Editing a minibinder against a Bacteroidota HNH endonuclease

The target, an HNH endonuclease from Bacteroidota (possibly one domain of it): MRKGISAKLKQQIALRANFRCEYCLLPDKVSFYNFHIDHIRSLKHGGSSEVDNLAYCCPDCNHFKGTDIGSYTIDDELVRFFNPRIELWKDNFEIINGLILSKTDIAKVTEQIFKFNDVDRVIFRIELIKLGLY

The starting binder, 65 residues long: RYSLLEYMRLLMLGRRLSDDEFDDFMRKAAASKRSLRSGGDAGSDAAQVALIKIDISIRRARRLR

A model of the two together, with the target as the first chain:
């Protein structure tokens, strides 16, 4: 028997994430749209609905990730996406001038598929940094 | 036809606006920007973030044409 994610559980996940997207670090308070609870390993690929497979996720990251769980490097190696439950963000990414730079193959395939550095997203992060909100 | 926020969501998802939809969106965006600049909370973080989001949506709408 499968249950949806309750409002209480969503609030628990948001609090755990410090109210930021766990992929791109965007704060939920600057978004016009509700953040999502992302299945890190998507349901399509057999992921569970337990808290260790859930991430707080902004609308853009949720849209671009879809049900995907990995992608290929430039050397044609299959690599899974960054997993915020088991990996440290700072070991995989850094922020420079609104750009999210990738330090690892996991980070690179994540950044490219999630489109962290789409021009509109970079512009928004730059403006948020100026305001002290990112 | 659509509200400003509905247009902004469609644009976020990559949906191209028809000519009539684009004109309607641009009118609504301009009106919202005027309201945010002259309202009681003008200059607040929330108003500034809203202005930034609207400007980004305008840029996206033009790019998708």

The site combined a hydrophobic surface on the target (Val30, Phe32, Tyr33, Ile123, Phe124, Leu131 and Leu133) with an acidic edge around its Asp120. The binder's first helix lay against the target's Phe32, Tyr33, Pro59, Asp60 and His63. Its third helix ran from the target's Leu133 past Phe124 to Asp120.

All structures and outcomes here were predicted by computation, and none was measured. Each design was an edit of the baseline, the best binder up to that point.

1. Lys53Gln, in the third helix, improved the modelled interface. Lysine had packed against the target's Phe32 and Phe124; glutamine kept that packing and added a hydrogen bond to the backbone of the target's Val30. A neutral side chain of similar reach probably suited these hydrophobic surroundings better than a charged one. Gln53 entered the baseline.

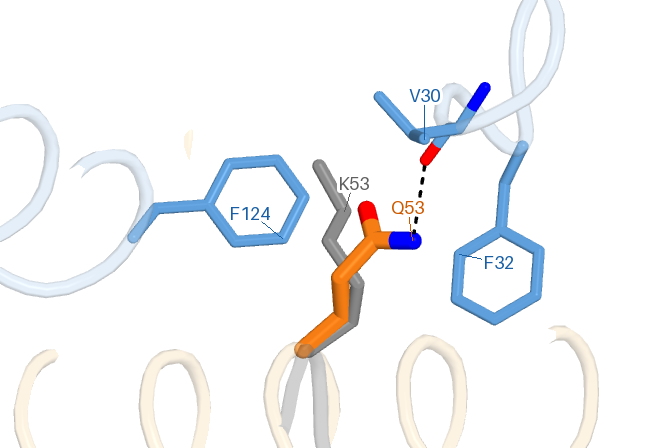
Lys53Gln beside the target's Val30, Phe32 and Phe124, with the old side chain gray, the new one orange and target residues blue. Only one of the repeated predictions is pictured each time, with dashes for its possible hydrogen bonds; the text follows the consensus of the predictions, so the two can differ.

2. With Val49Ala, the design scored far below the baseline. Valine had touched the target's Val30 and Phe124, whereas alanine reached only Val30. Elsewhere, the binder's Ile54 picked up the target's Phe32, but Gln53 lost its hydrogen bond and Arg59 its salt bridge to the target's Asp120. Underfilling this spot may have shifted the helix. Valine stayed.

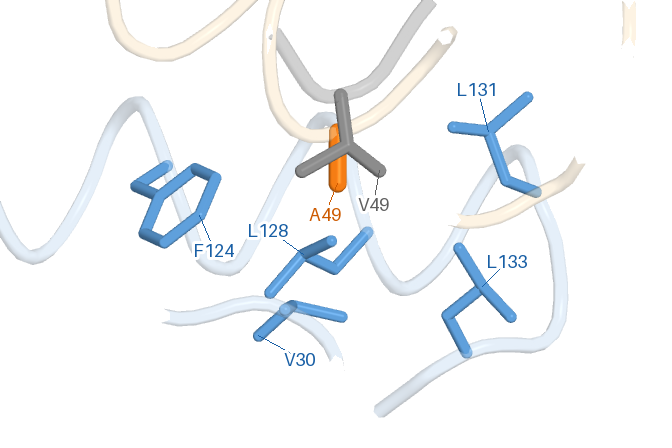
Val49Ala among the target's Val30, Phe124, Leu128, Leu131 and Leu133.

3. Gln53Tyr made the modelled interface deteriorate sharply. Tyrosine still packed on the target's Phe32 and Phe124 and also touched Ser31, but the hydrogen bond to Val30 was gone. The large, rigid ring was probably hard to accommodate, even beside aromatic neighbours, and the edit was dropped.

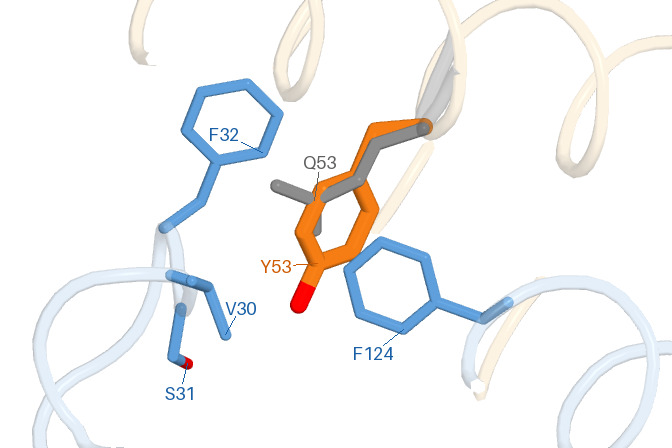
Gln53Tyr with the target's Val30, Ser31, Phe32 and Phe124.

4. Gln53Asn also scored far below the baseline and was discarded. Asparagine preserved both the hydrogen bond to the target's Val30 and the packing on Phe32 and Phe124, yet the binder's Val49 lost contact with Phe124. Being one methylene shorter, it may have made that bond at the expense of the surrounding fit.

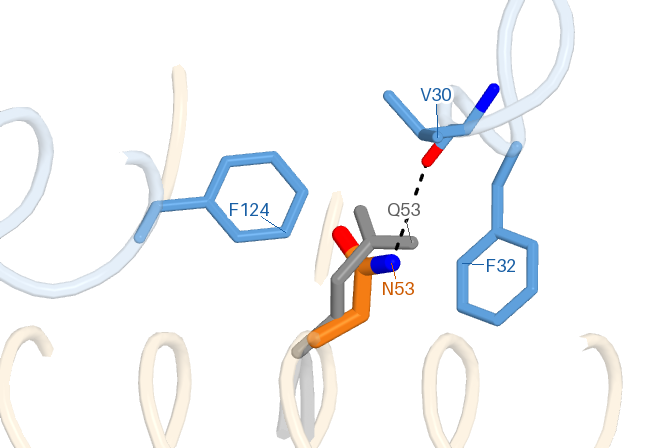
Gln53Asn next to the target's Val30, Phe32 and Phe124.

5. Gln53Leu left the modelled interface about level with the baseline. Leucine packed on the target's Phe32 and Phe124 but could not hydrogen-bond to Val30. The bond was thus dispensable, perhaps because a nonpolar side chain made up for it against the rings. With no clear gain, glutamine remained.

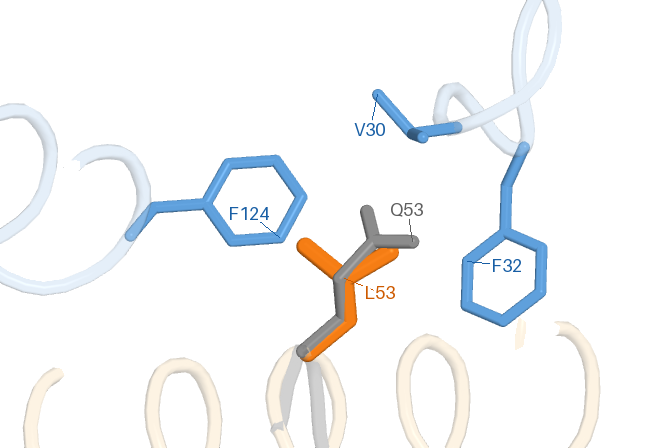
Gln53Leu against the target's Val30, Phe32 and Phe124.

6. Under Gln53Glu the modelled interface deteriorated severely. Glutamate, nearly the same shape as glutamine, retained the packing on the target's Phe32 and Phe124 but lost the bond to Val30. Since leucine had managed without that bond, the likelier cost was a negative charge in hydrophobic surroundings. The edit was not kept.

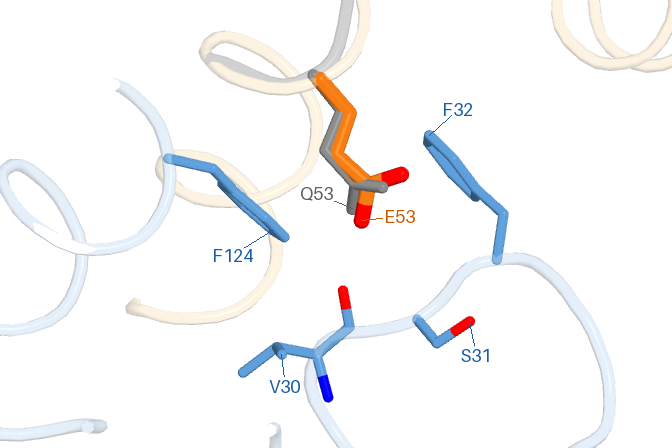
Gln53Glu near the target's Val30, Ser31, Phe32 and Phe124.

7. Met12Val, in the first helix, scored below the baseline. Methionine had rested on the target's Pro59 and Asp60, while valine only grazed those residues, Tyr33 and His63. The short, branched side chain seemed unable to span the gap, and methionine was retained.

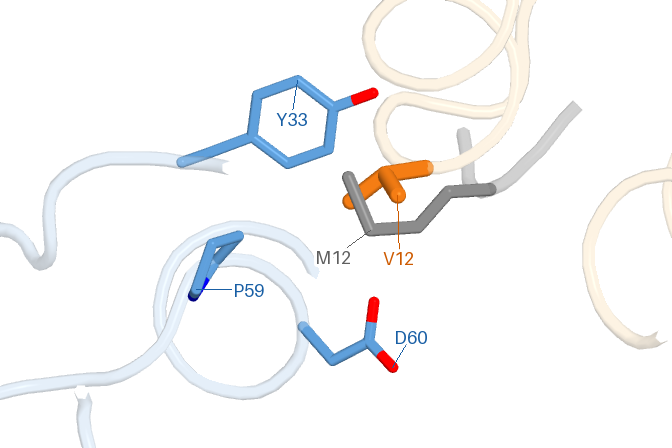
Met12Val facing the target's Tyr33, Pro59 and Asp60.

8. Back in the third helix, Ala50Ile caused the modelled interface to deteriorate. Both side chains packed on the target's Phe32, so the added bulk found no new partner, and the binder's Asp45 came away from the target's Leu133. Isoleucine may have pushed that end of the helix outward. Alanine stayed.

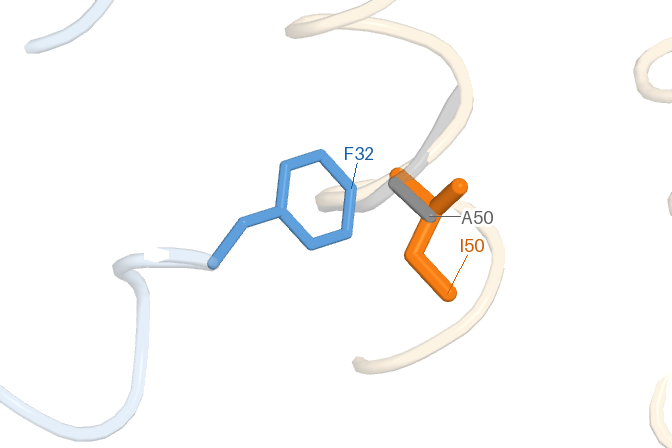
Ala50Ile beside the target's Phe32.

9. Arg9Lys scored about the same as the baseline and was not adopted. Either residue, from the first helix, packed on the target's Tyr33 and shared a backbone hydrogen bond with it. The contact apparently did not need arginine's guanidinium group in particular.

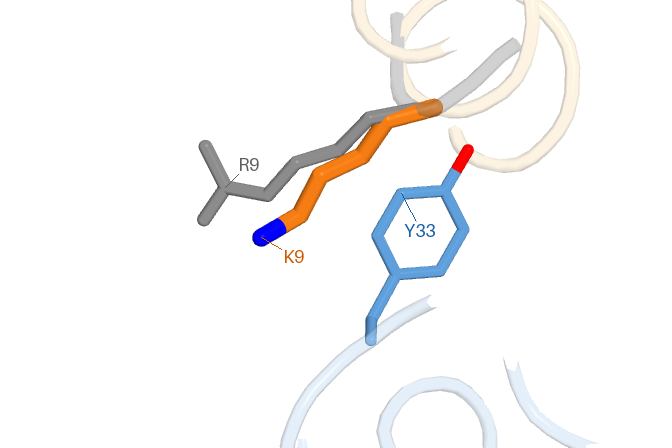
Arg9Lys alongside the target's Tyr33.

10. Ser57Ala scored above the baseline and was carried forward. Neither residue held a steady contact with the target, so the contacts did not explain the gain. Alanine favors helices more than serine does, and it may have steadied the binder's third helix.

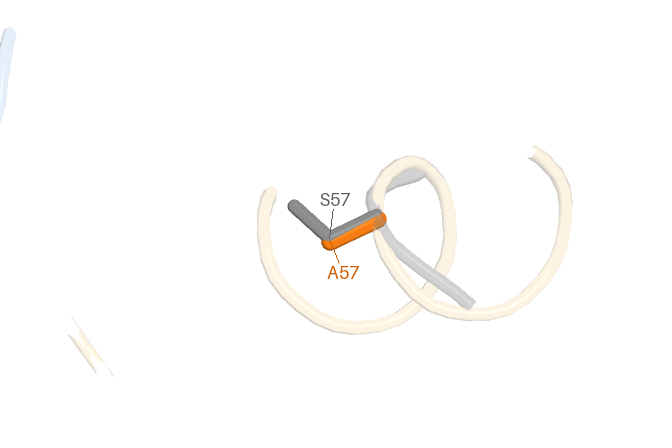
Ser57Ala, with no target residue near enough to be drawn.

11. With Arg60Tyr, late in the third helix, the modelled interface deteriorated greatly. Arginine had formed a salt bridge with the target's Asp120, and tyrosine merely lay against that residue. Losing the positive partner for the carboxylate was the probable cause, and the edit was rejected.

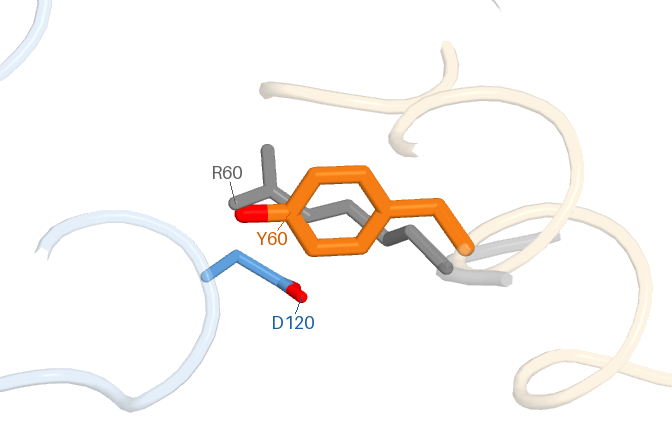
Arg60Tyr opposite the target's Asp120.

12. Arg60Lys improved the modelled interface. Lysine made the same salt bridge to the target's Asp120 as arginine had, in keeping with a need for positive charge here, although the contacts did not show why it did better. Lys60 joined Gln53 and Ala57 in the baseline.

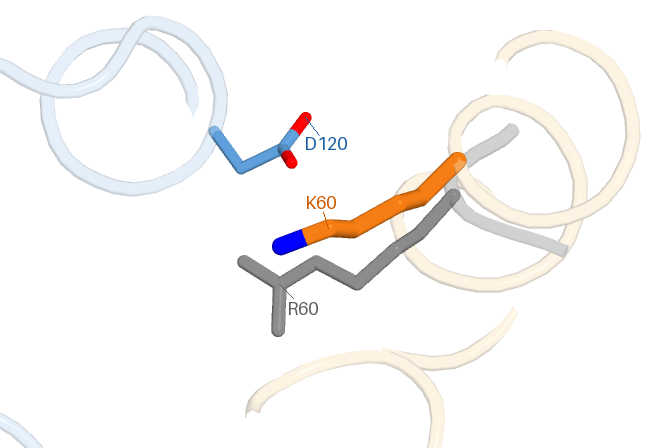
Arg60Lys with the target's Asp120.

13. Arg59Ser made no appreciable difference to the modelled interface. In the starting binder, Arg59 had packed on the target's Val119 and paired with Asp120, but by now it only brushed Ile123. Serine had no lasting target contact, and presumably there had been little to lose. Arginine was left in place.

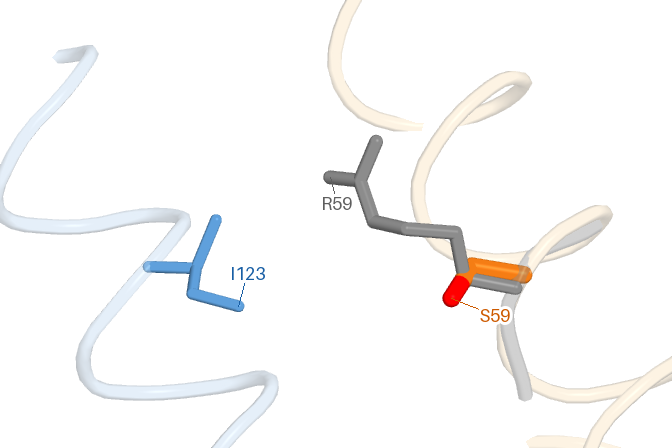
Arg59Ser near the target's Ile123.

14. Gln53Glu, this time alongside Ala57 and Lys60, scored far below the baseline. Packing on the target's Phe32 and Phe124 again survived while the bond to Val30 did not, and the binder's Lys60 also lost its salt bridge to the target's Asp120. The charge appeared to be unwelcome in either background, so glutamine stayed.

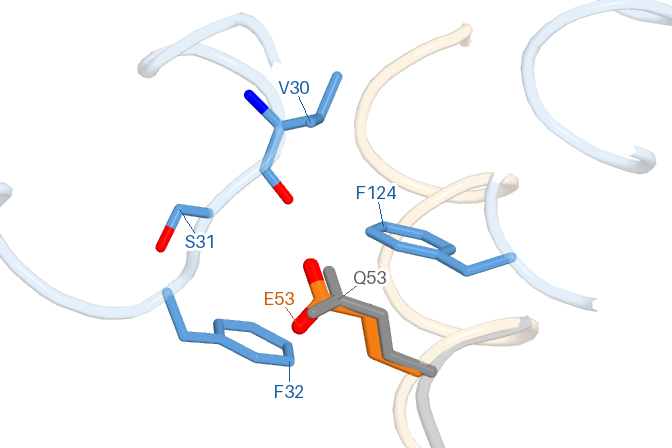
Gln53Glu amid the target's Val30, Ser31, Phe32 and Phe124.

15. The modelled interface deteriorated with Gln53His, which was set aside. Histidine reproduced glutamine's hydrogen bond to the target's Val30 and its packing on Phe32 and Phe124, so the contacts alone did not account for the decline. As with tyrosine, a rigid ring may have fitted less well than a flexible chain.

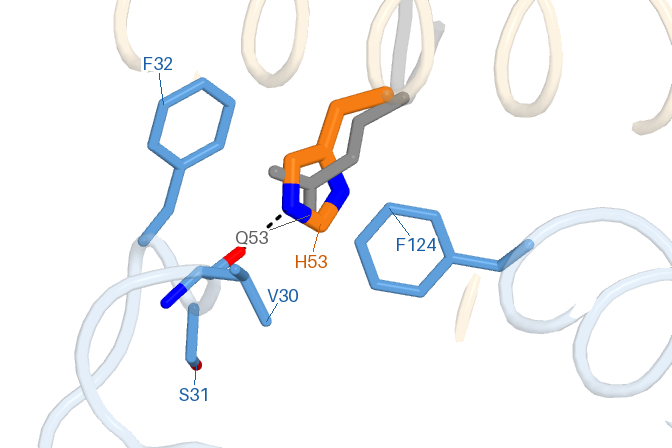
Gln53His beside the target's Val30, Ser31, Phe32 and Phe124.

16. Gln48Val scored on a par with the baseline. Glutamine and valine both packed on the target's Leu131, which suggested that this third-helix position tolerated polar and nonpolar side chains alike. Glutamine was kept.

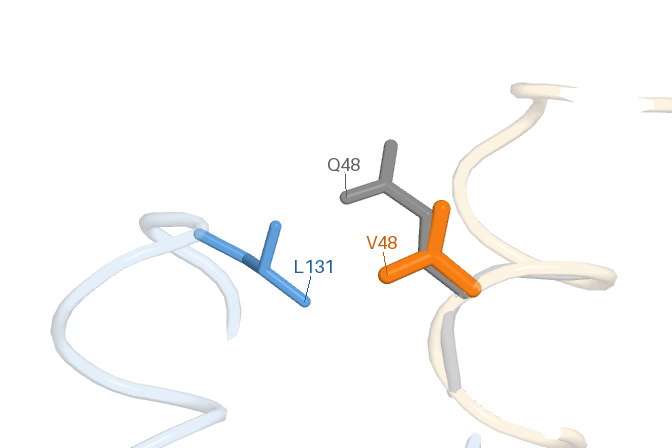
Gln48Val against the target's Leu131.

17. Val49Tyr scored far below the baseline and was dropped. Tyrosine kept the contact with the target's Val30, reached Leu133 and hydrogen-bonded to the backbone of Lys29. However, it gave up valine's packing on the target's Phe124, and the binder's Asp45 lost Leu133. Alanine had also lost Phe124, so the position seemed to need a side chain sized to sit between Val30 and that ring.

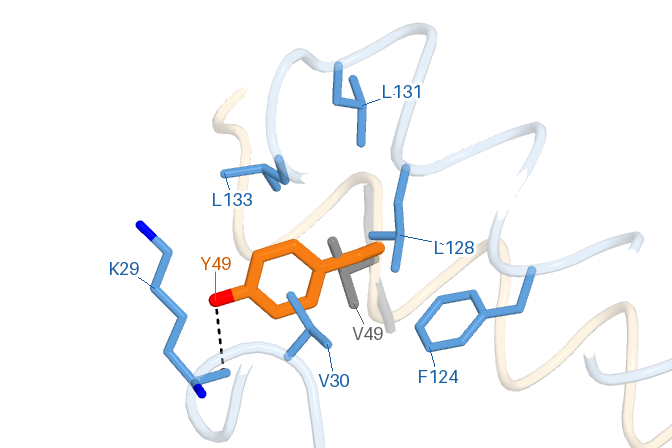
Val49Tyr among the target's Lys29, Val30, Phe124, Leu128, Leu131 and Leu133.

The best binder was design 12, carrying Lys53Gln/Ser57Ala/Arg60Lys. It scored far above the starting binder, and its interface was predicted with confidence.

Its sequence: RYSLLEYMRLLMLGRRLSDDEFDDFMRKAAASKRSLRSGGDAGSDAAQVALIQIDIAIRKARRLR

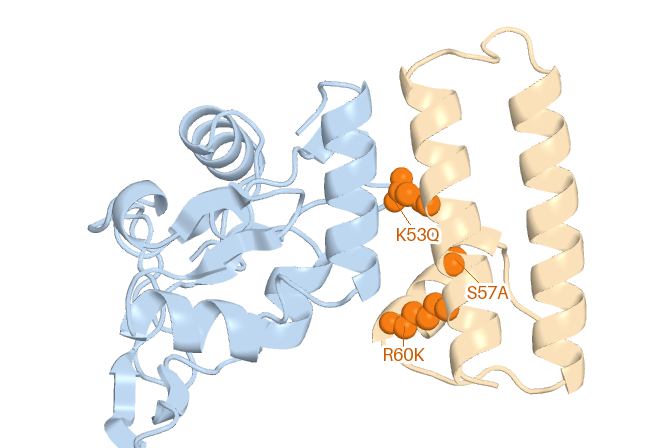
The final complex, with the target pale blue, the binder pale orange and the side chains that differ from the start as orange spheres.

Overall, the predictions favored close packing on the target's Val30, Phe32 and Phe124. The binder's Val49, Ile52, Gln53 and Ile56 surrounded Phe124, while Leu5, Met8, Ala50 and Gln53 covered Phe32. Binder position 49 did best with valine, a modest hydrophobic side chain, and position 50 with the small alanine. Position 53 favored an uncharged, non-aromatic side chain of medium length, glutamine or leucine; a hydrogen bond to Val30 was neither necessary nor sufficient.

At the acidic edge, the predictions favored positive charge facing the target's Asp120, supplied by the binder's Lys60 and the unedited Arg63. Alanine was preferred to serine at binder position 57, away from the target, and methionine to valine at 12, although Met12 was not among the final contacts. Binder positions 9, 48 and 59 each tolerated the one substitution tried. The changes to avoid, according to the models, were charge, rings or the shorter asparagine at 53, much smaller or larger side chains at 49, extra bulk at 50, and loss of the positive charge at 60.